A helical minibinder against a cyclic nucleotide-binding domain

The starting design was a helical minibinder of 94 residues, modelled with its first two helices lying against a cyclic nucleotide-binding domain-containing protein from a Candidatus Rokubacteria bacterium. Every structure and binding outcome described here was computed, and none rests on a measured affinity.

The target sequence: MQASAVREVMHTLLGRGLTTPQVEQLAQASVGKRAAAGQALMNEGERPSGLLLLLQGDVEIFKRGGDGQRQLLAKIVAPTLLGEMSIITDRPTSATVVAVTECDYQLLTRSQFQRLIASDSLAAYKLVVVIAGILAERLGQLDRKVLEPRS

The starting binder: DEDEEEKERKALIKMLKIYKKKLKKVKDKLDDNDDDEEEVEFYIKVFVKYNAVMKFLKKVLKDNADDEEEKKLLKEVDELIEEMEERIEEMEED

Co-folded model of the target and the binder:
Amino acid sequence: MQASAVREVMHTLLGRGLTTPQVEQLAQASVGKRAAAGQALMNEGERPSGLLLLLQGDVEIFKRGGDGQRQLLAKIVAPTLLGEMSIITDRPTSATVVAVTECDYQLLTRSQFQRLIASDSLAAYKLVVVIAGILAERLGQLDRKVLEPRS
Amino acid sequence: DEDEEEKERKALIKMLKIYKKKLKKVKDKLDDNDDDEEEVEFYIKVFVKYNAVMKFLKKVLKDNADDEEEKKLLKEVDELIEEMEERIEEMEED
């Protein structure tokens, strides 16, 4: 994936409120990666290397059920974030993420994420708002039974 | 309105309010729950996730508040986090 296309998708994912220098700061703090179809990006029970900014491609989310069989939980398409709950909690991922198509992503390692947050930069604040928004939507799907059972 | 940092700080405050509201609803469900062990387990898992995000947002915001309303919010968030973590510890001991 060309460098200019990476920056354009990062603008889309992180919101157009980030300036070109802020997007460049995030791009430079991260590493471009590619996954082949069928490749696992994250394995249940493991700590992901960091936050994944999925720029292109489709993934499927699996979790092991009570019978030991892999259960499909969701299909997610780029652009989006992966590993966001693990990076916030500093705990292993609760699900396996597998590429359905070839995927291009940026990896922001745990140490780079922590360094960015500690910097108190505007780019860090904007990233946190994006993470919180995506999590609110994803957690809303999980807590539907809890928050809306009687209406 | 002239400072991008202030704009993003306000966005974090708004997200914190949203998570506080969601966490309070989950707390109410745990308080009202009967002896359904499966439902209690589910509510605890949802609470732990919302609490983790709320703690993260609070850590990023630190104690940066512009007015008394925001100071009150940050204090209420701290109290809610402490209360629910104690609640979770008690449940795990049983």

On the binder's first helix, E4, E8, A11, L12 and M15 followed the target from L122 to A132, and Y19 hydrogen-bonded to the backbone of target A132 and A136. On the second helix, F56 rested against target I88, F113 and V128, while Y50 met target L139 and D143. Just beyond it, binder K62 formed a salt bridge with target D120. This design was the initial reference, meaning the best so far, from which each variant was made and against which it was compared.

Following K29V and F56H, the complex was predicted to be far less stable. Binder K29 had touched target V146, and F56 had covered a nonpolar patch. No reliable pose emerged for the variant. A smaller, more polar histidine plausibly suited that patch poorly, though the two mutations could not be separated.

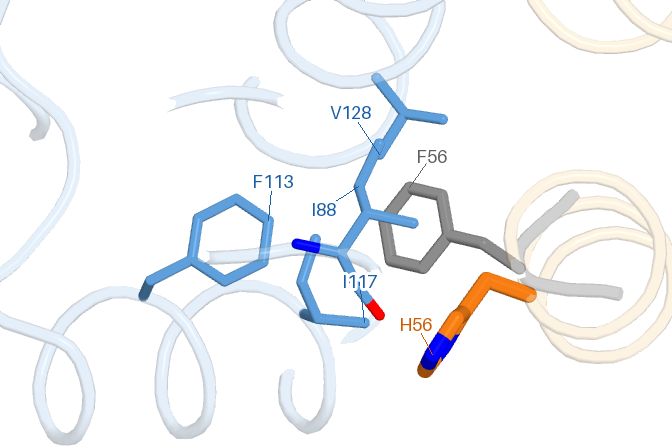
F56H, laid onto the earlier design's pose near target I88, F113, I117 and V128, with the old side chain gray, the new one orange and target residues blue. Each close-up shows one of several predicted models, with close polar atoms joined by dashes; a bond that most other predictions lack is treated as absent in the text.

K25H and V60I together had a roughly neutral influence on predicted binding. Binder H25 gave up the lysine's contact with target L147 for V146 and a hydrogen bond to D143. The larger I60 kept target Y125 and V128 and added I117. Meanwhile, binder Y50 left D143 and bonded to the backbone of target G140. Gains and losses may have cancelled, and the reference stayed.

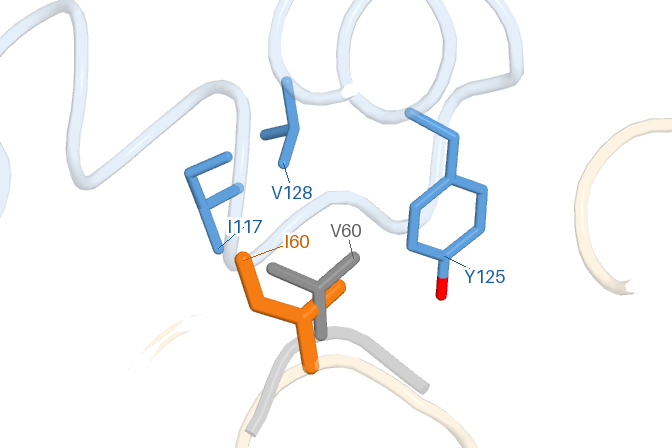
V60I beside target I117, Y125 and V128.

Carrying E4L and E8Q, the binder was predicted to bind worse than the reference. Both glutamates had lain against target L122, with E8 also reaching Y125 and K126. The variant could not be placed with confidence. Removing two negative charges near a target lysine may have hurt.

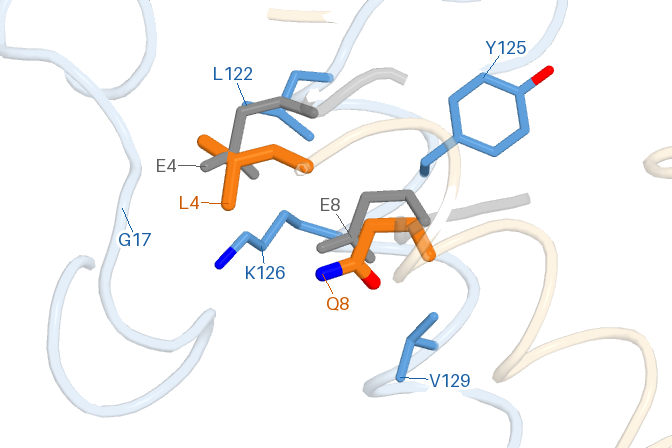
E4L and E8Q near target L122, Y125, K126 and V129.

With M15L and I18K, expected affinity increased relative to the reference. Binder M15 had touched target A132, whereas L15 settled against V129. Position 18 made no lasting target contact before or after. Leucine may have fitted the nonpolar surface more snugly, or lysine may have suited a position outside the interface. Both mutations were carried forward in the new reference.

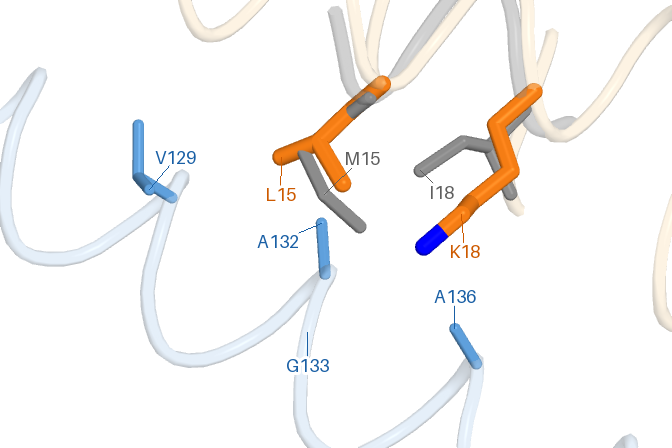
M15L and I18K with target V129, A132, G133 and A136.

For the N64L and L74I variant, modelled binding was far weaker than that of the reference. Neither binder N64, in a loop, nor L74, in the third helix, had steadily touched the target, yet the variant had no dependable pose. The contacts did not explain this, although a disturbance of the binder's own fold was possible.

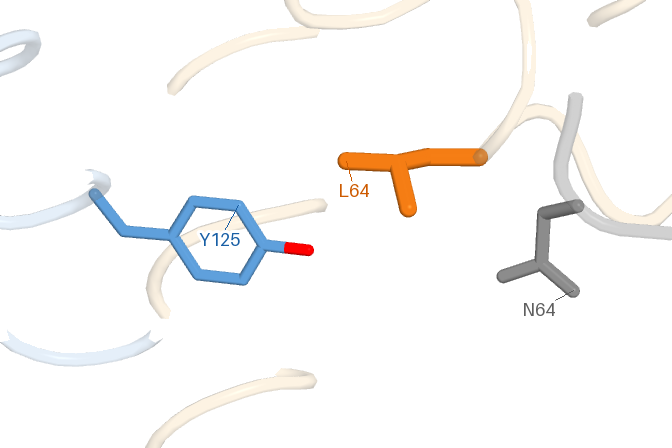
N64L near target Y125.

With E4Q and F42M, predicted binding deteriorated sharply. In the reference, binder E4 leaned on target L122 and formed a salt bridge with K126, while F42 touched target L142. The new arrangement was too uncertain to read. Glutamine cannot form a salt bridge, and methionine replaces a rigid ring with a flexible chain, so either could have contributed.

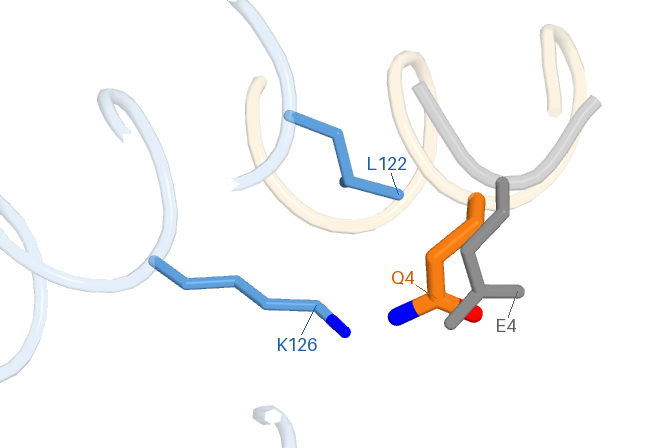
E4Q beside target L122 and K126.

After E5K and V53N, the modelled complex was less stable. Binder K5 kept the glutamate's contacts with target L122 and Y125, added S121, and made both a salt bridge and a backbone hydrogen bond with D120. However, binder K62 lost its own bridge to D120, and Y50 lost target D143. Binder V53 had grazed target M85, I88, L135 and L139, and N53 now pressed on L135. The new bridge may merely have replaced the old one, while a polar amide was probably costly in such greasy surroundings.

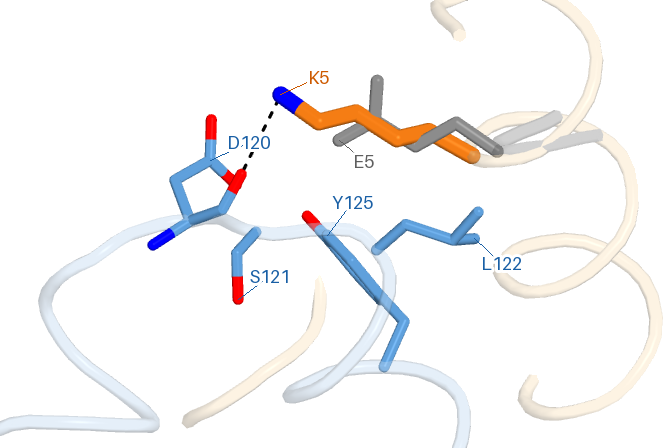
E5K with target D120, S121, L122 and Y125.

E39D and L57F in the second helix strongly disfavored binding in the prediction. Binder E39 had no regular partner on the target, while L57 sat against target A132. No convincing pose was found. A phenyl ring may have been too bulky there, and aspartate also supports a helix less well than glutamate.

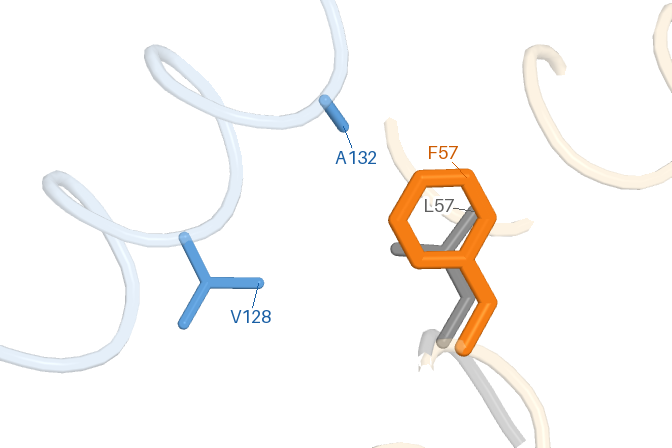
L57F beside target V128 and A132.

Bearing K25W and E39W, the binder was expected to bind less well than the reference. Neither original side chain had a persistent target contact in that reference. Binder W25 now reached target L147 and W39 reached V146, while Y50 lost its packing against target D143. Adding large nonpolar contacts at the edge was not enough, perhaps because they disturbed the fit nearby.

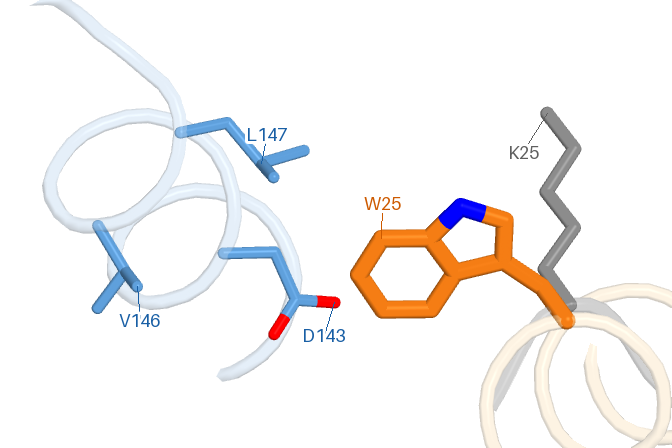
K25W near target D143, V146 and L147.

With L12F and K22S, computed affinity fell far below that of the reference. Binder L12 had nestled among target Y125, V128 and V129, whereas K22 had no steady contact. The variant's position on the target was unresolved. Crowding by the larger ring at position 12 was a reasonable suspicion, though an untested one.

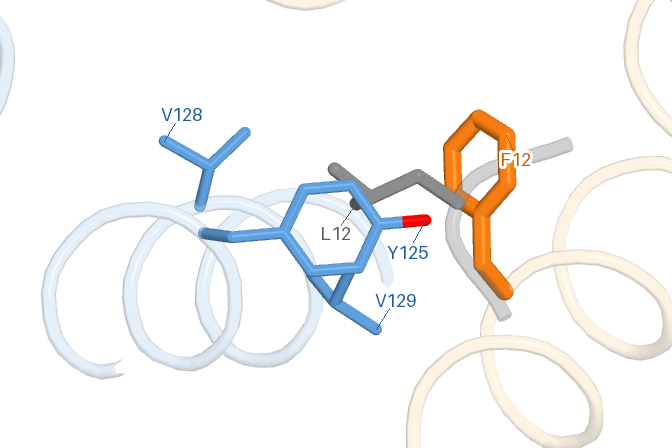
L12F among target Y125, V128 and V129.

For E4H and A52M, predicted binding was much weaker than the reference's. Histidine removed the charge that binder E4 offered target K126, and methionine added bulk where binder A52 had only brushed target I88 and T89. Either could have mattered, but there was no trustworthy pose to inspect.

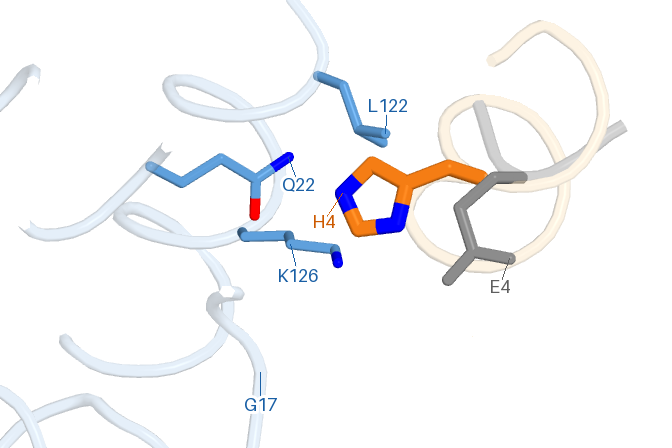
E4H, laid onto the earlier design's pose, near target G17, Q22, L122 and K126.

With E8I and K22S, predicted binding improved greatly. Binder E8 had touched target L122 and K126 in the reference, and I8 held both and added Y125. Isoleucine plausibly suited this surface of leucine, aromatic ring and lysine stem. Binder S22 met target L139, where the lysine had made no lasting contact.

The whole pose also shifted. Binder E4 gained a hydrogen bond to target Q22, L15 gained A132, and L23 gained L139. In exchange, binder L12 lost target Y125 and V128, and Y43 lost V146. K22S had also accompanied the poor result with L12F, so it was no guarantee of improvement, and neither mutation could claim the gain alone. Both were kept in the new reference.

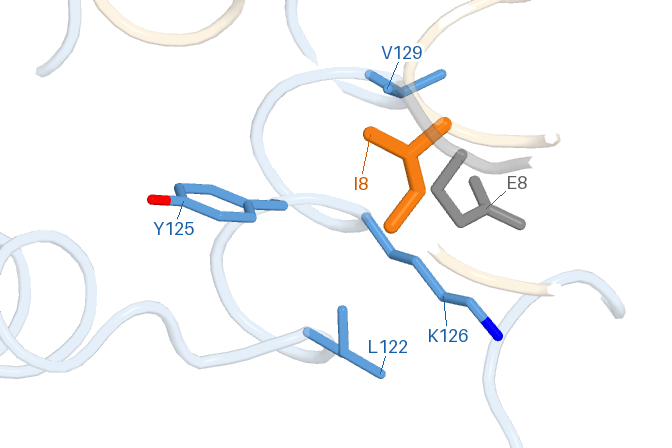
E8I against target L122, Y125, K126 and V129.

Following D1V and I8L, the complex was predicted to be much less stable. Binder D1 had only skimmed target L122, while I8 had engaged L122, Y125 and K126. The variant yielded no credible pose. Leucine is about as nonpolar as isoleucine but branches differently, so shape may have mattered at position 8, unless the change at the chain's tip was responsible.

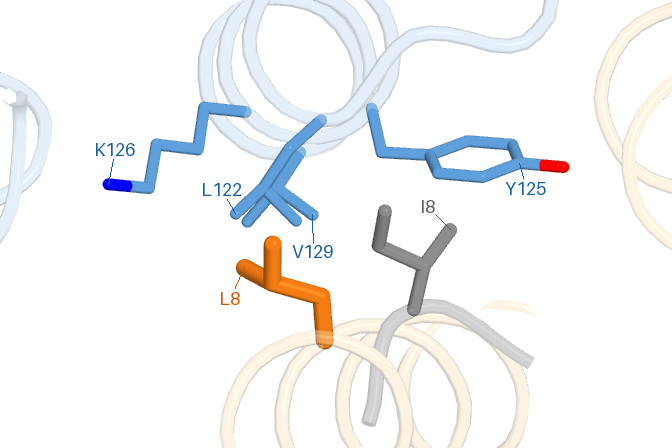
I8L near target L122, Y125, K126 and V129.

F56I and K62R together heavily disfavored modelled binding. Binder F56 had still covered target I88, F113 and V128, and K62 had paired with target D120. The variant's placement was uncertain. Since arginine preserves the positive charge, suspicion fell more on the loss of the broad phenyl ring, which was consistent with the earlier F56H variant.

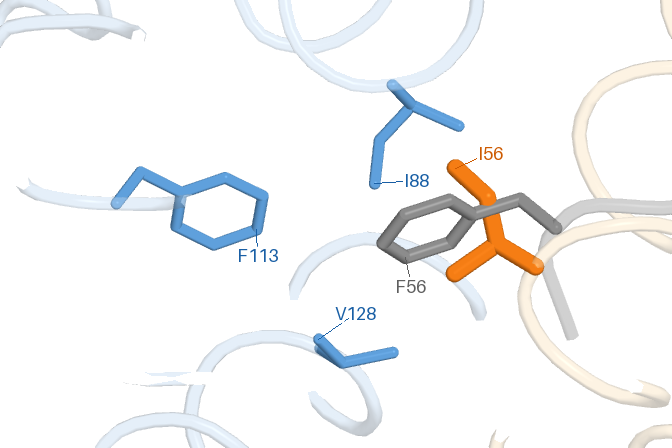
F56I near target I88, F113 and V128.

Carrying L12I and A52G, the binder was predicted to bind about like the reference. Binder L12 had rested on target V129 and A52 on target T89, and both replacements only grazed those partners. Slightly looser packing at these two sites seemed tolerable in this pose, but it offered no advantage and was not kept.

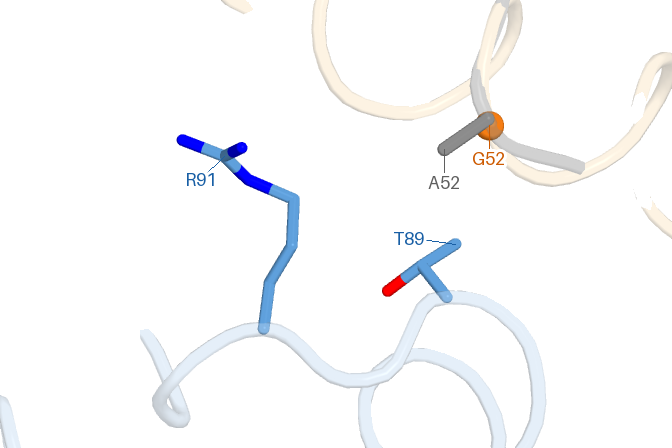
A52G near target T89 and R91.

With I8K and Y19D, expected affinity dropped steeply relative to the reference. Lysine brought a positive charge to where binder I8 had lain against target L122, Y125 and K126. Aspartate removed the ring and hydroxyl with which binder Y19 had covered target A132 and A136 and bonded to their backbone. No firm pose remained, and either change could have accounted for that.

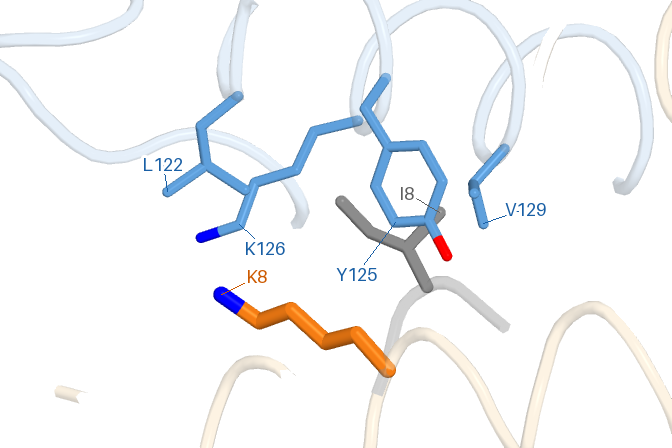
I8K near target L122, Y125, K126 and V129.

The best design overall was therefore the reference carrying E8I, M15L, I18K and K22S. It had a confidently modelled interface and was predicted to bind far better than the start.

The final binder: DEDEEEKIRKALIKLLKKYKKSLKKVKDKLDDNDDDEEEVEFYIKVFVKYNAVMKFLKKVLKDNADDEEEKKLLKEVDELIEEMEERIEEMEED

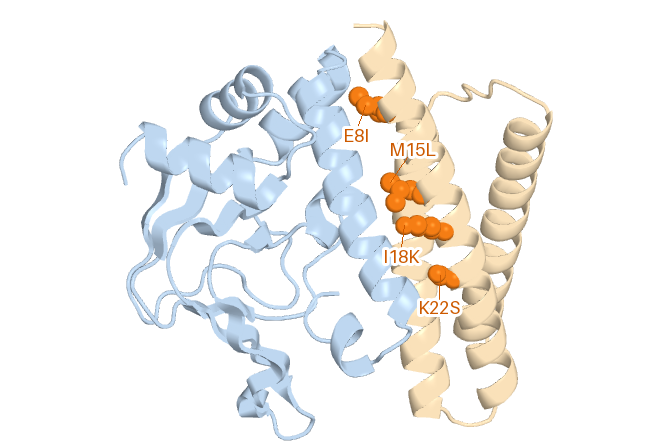
The whole final complex, with the target pale blue, the binder pale orange and the side chains that differ from the start as orange spheres.

What the predictions favored for this target was a closely fitted nonpolar face along its L122 to L139 stretch. On the binder's first helix, that meant isoleucine at 8, leucine or isoleucine at 12, leucine at 15, and a tyrosine at 19 able to bond to the target backbone, with S22 and L23 meeting target L139. On the second, it meant F56 over target I88, F113 and V128, flanked by aliphatic side chains at 53, 57 and 60, a small residue at 52, and Y50 against target M85, L135 and L139. Around the rim, the best model paired binder E4 with target K126, E39 with R144, and K62 with D120.

The predictions argued against removing the charge at binder position 4, replacing F56 or Y19, putting polar groups at 53, adding bulk at 12, 52 or 57, and placing tryptophans at 25 and 39. Because mutations always came in pairs, each warning remained an inference. Overall, the models favored side chains matched in shape and charge to the target over those that simply added contacts.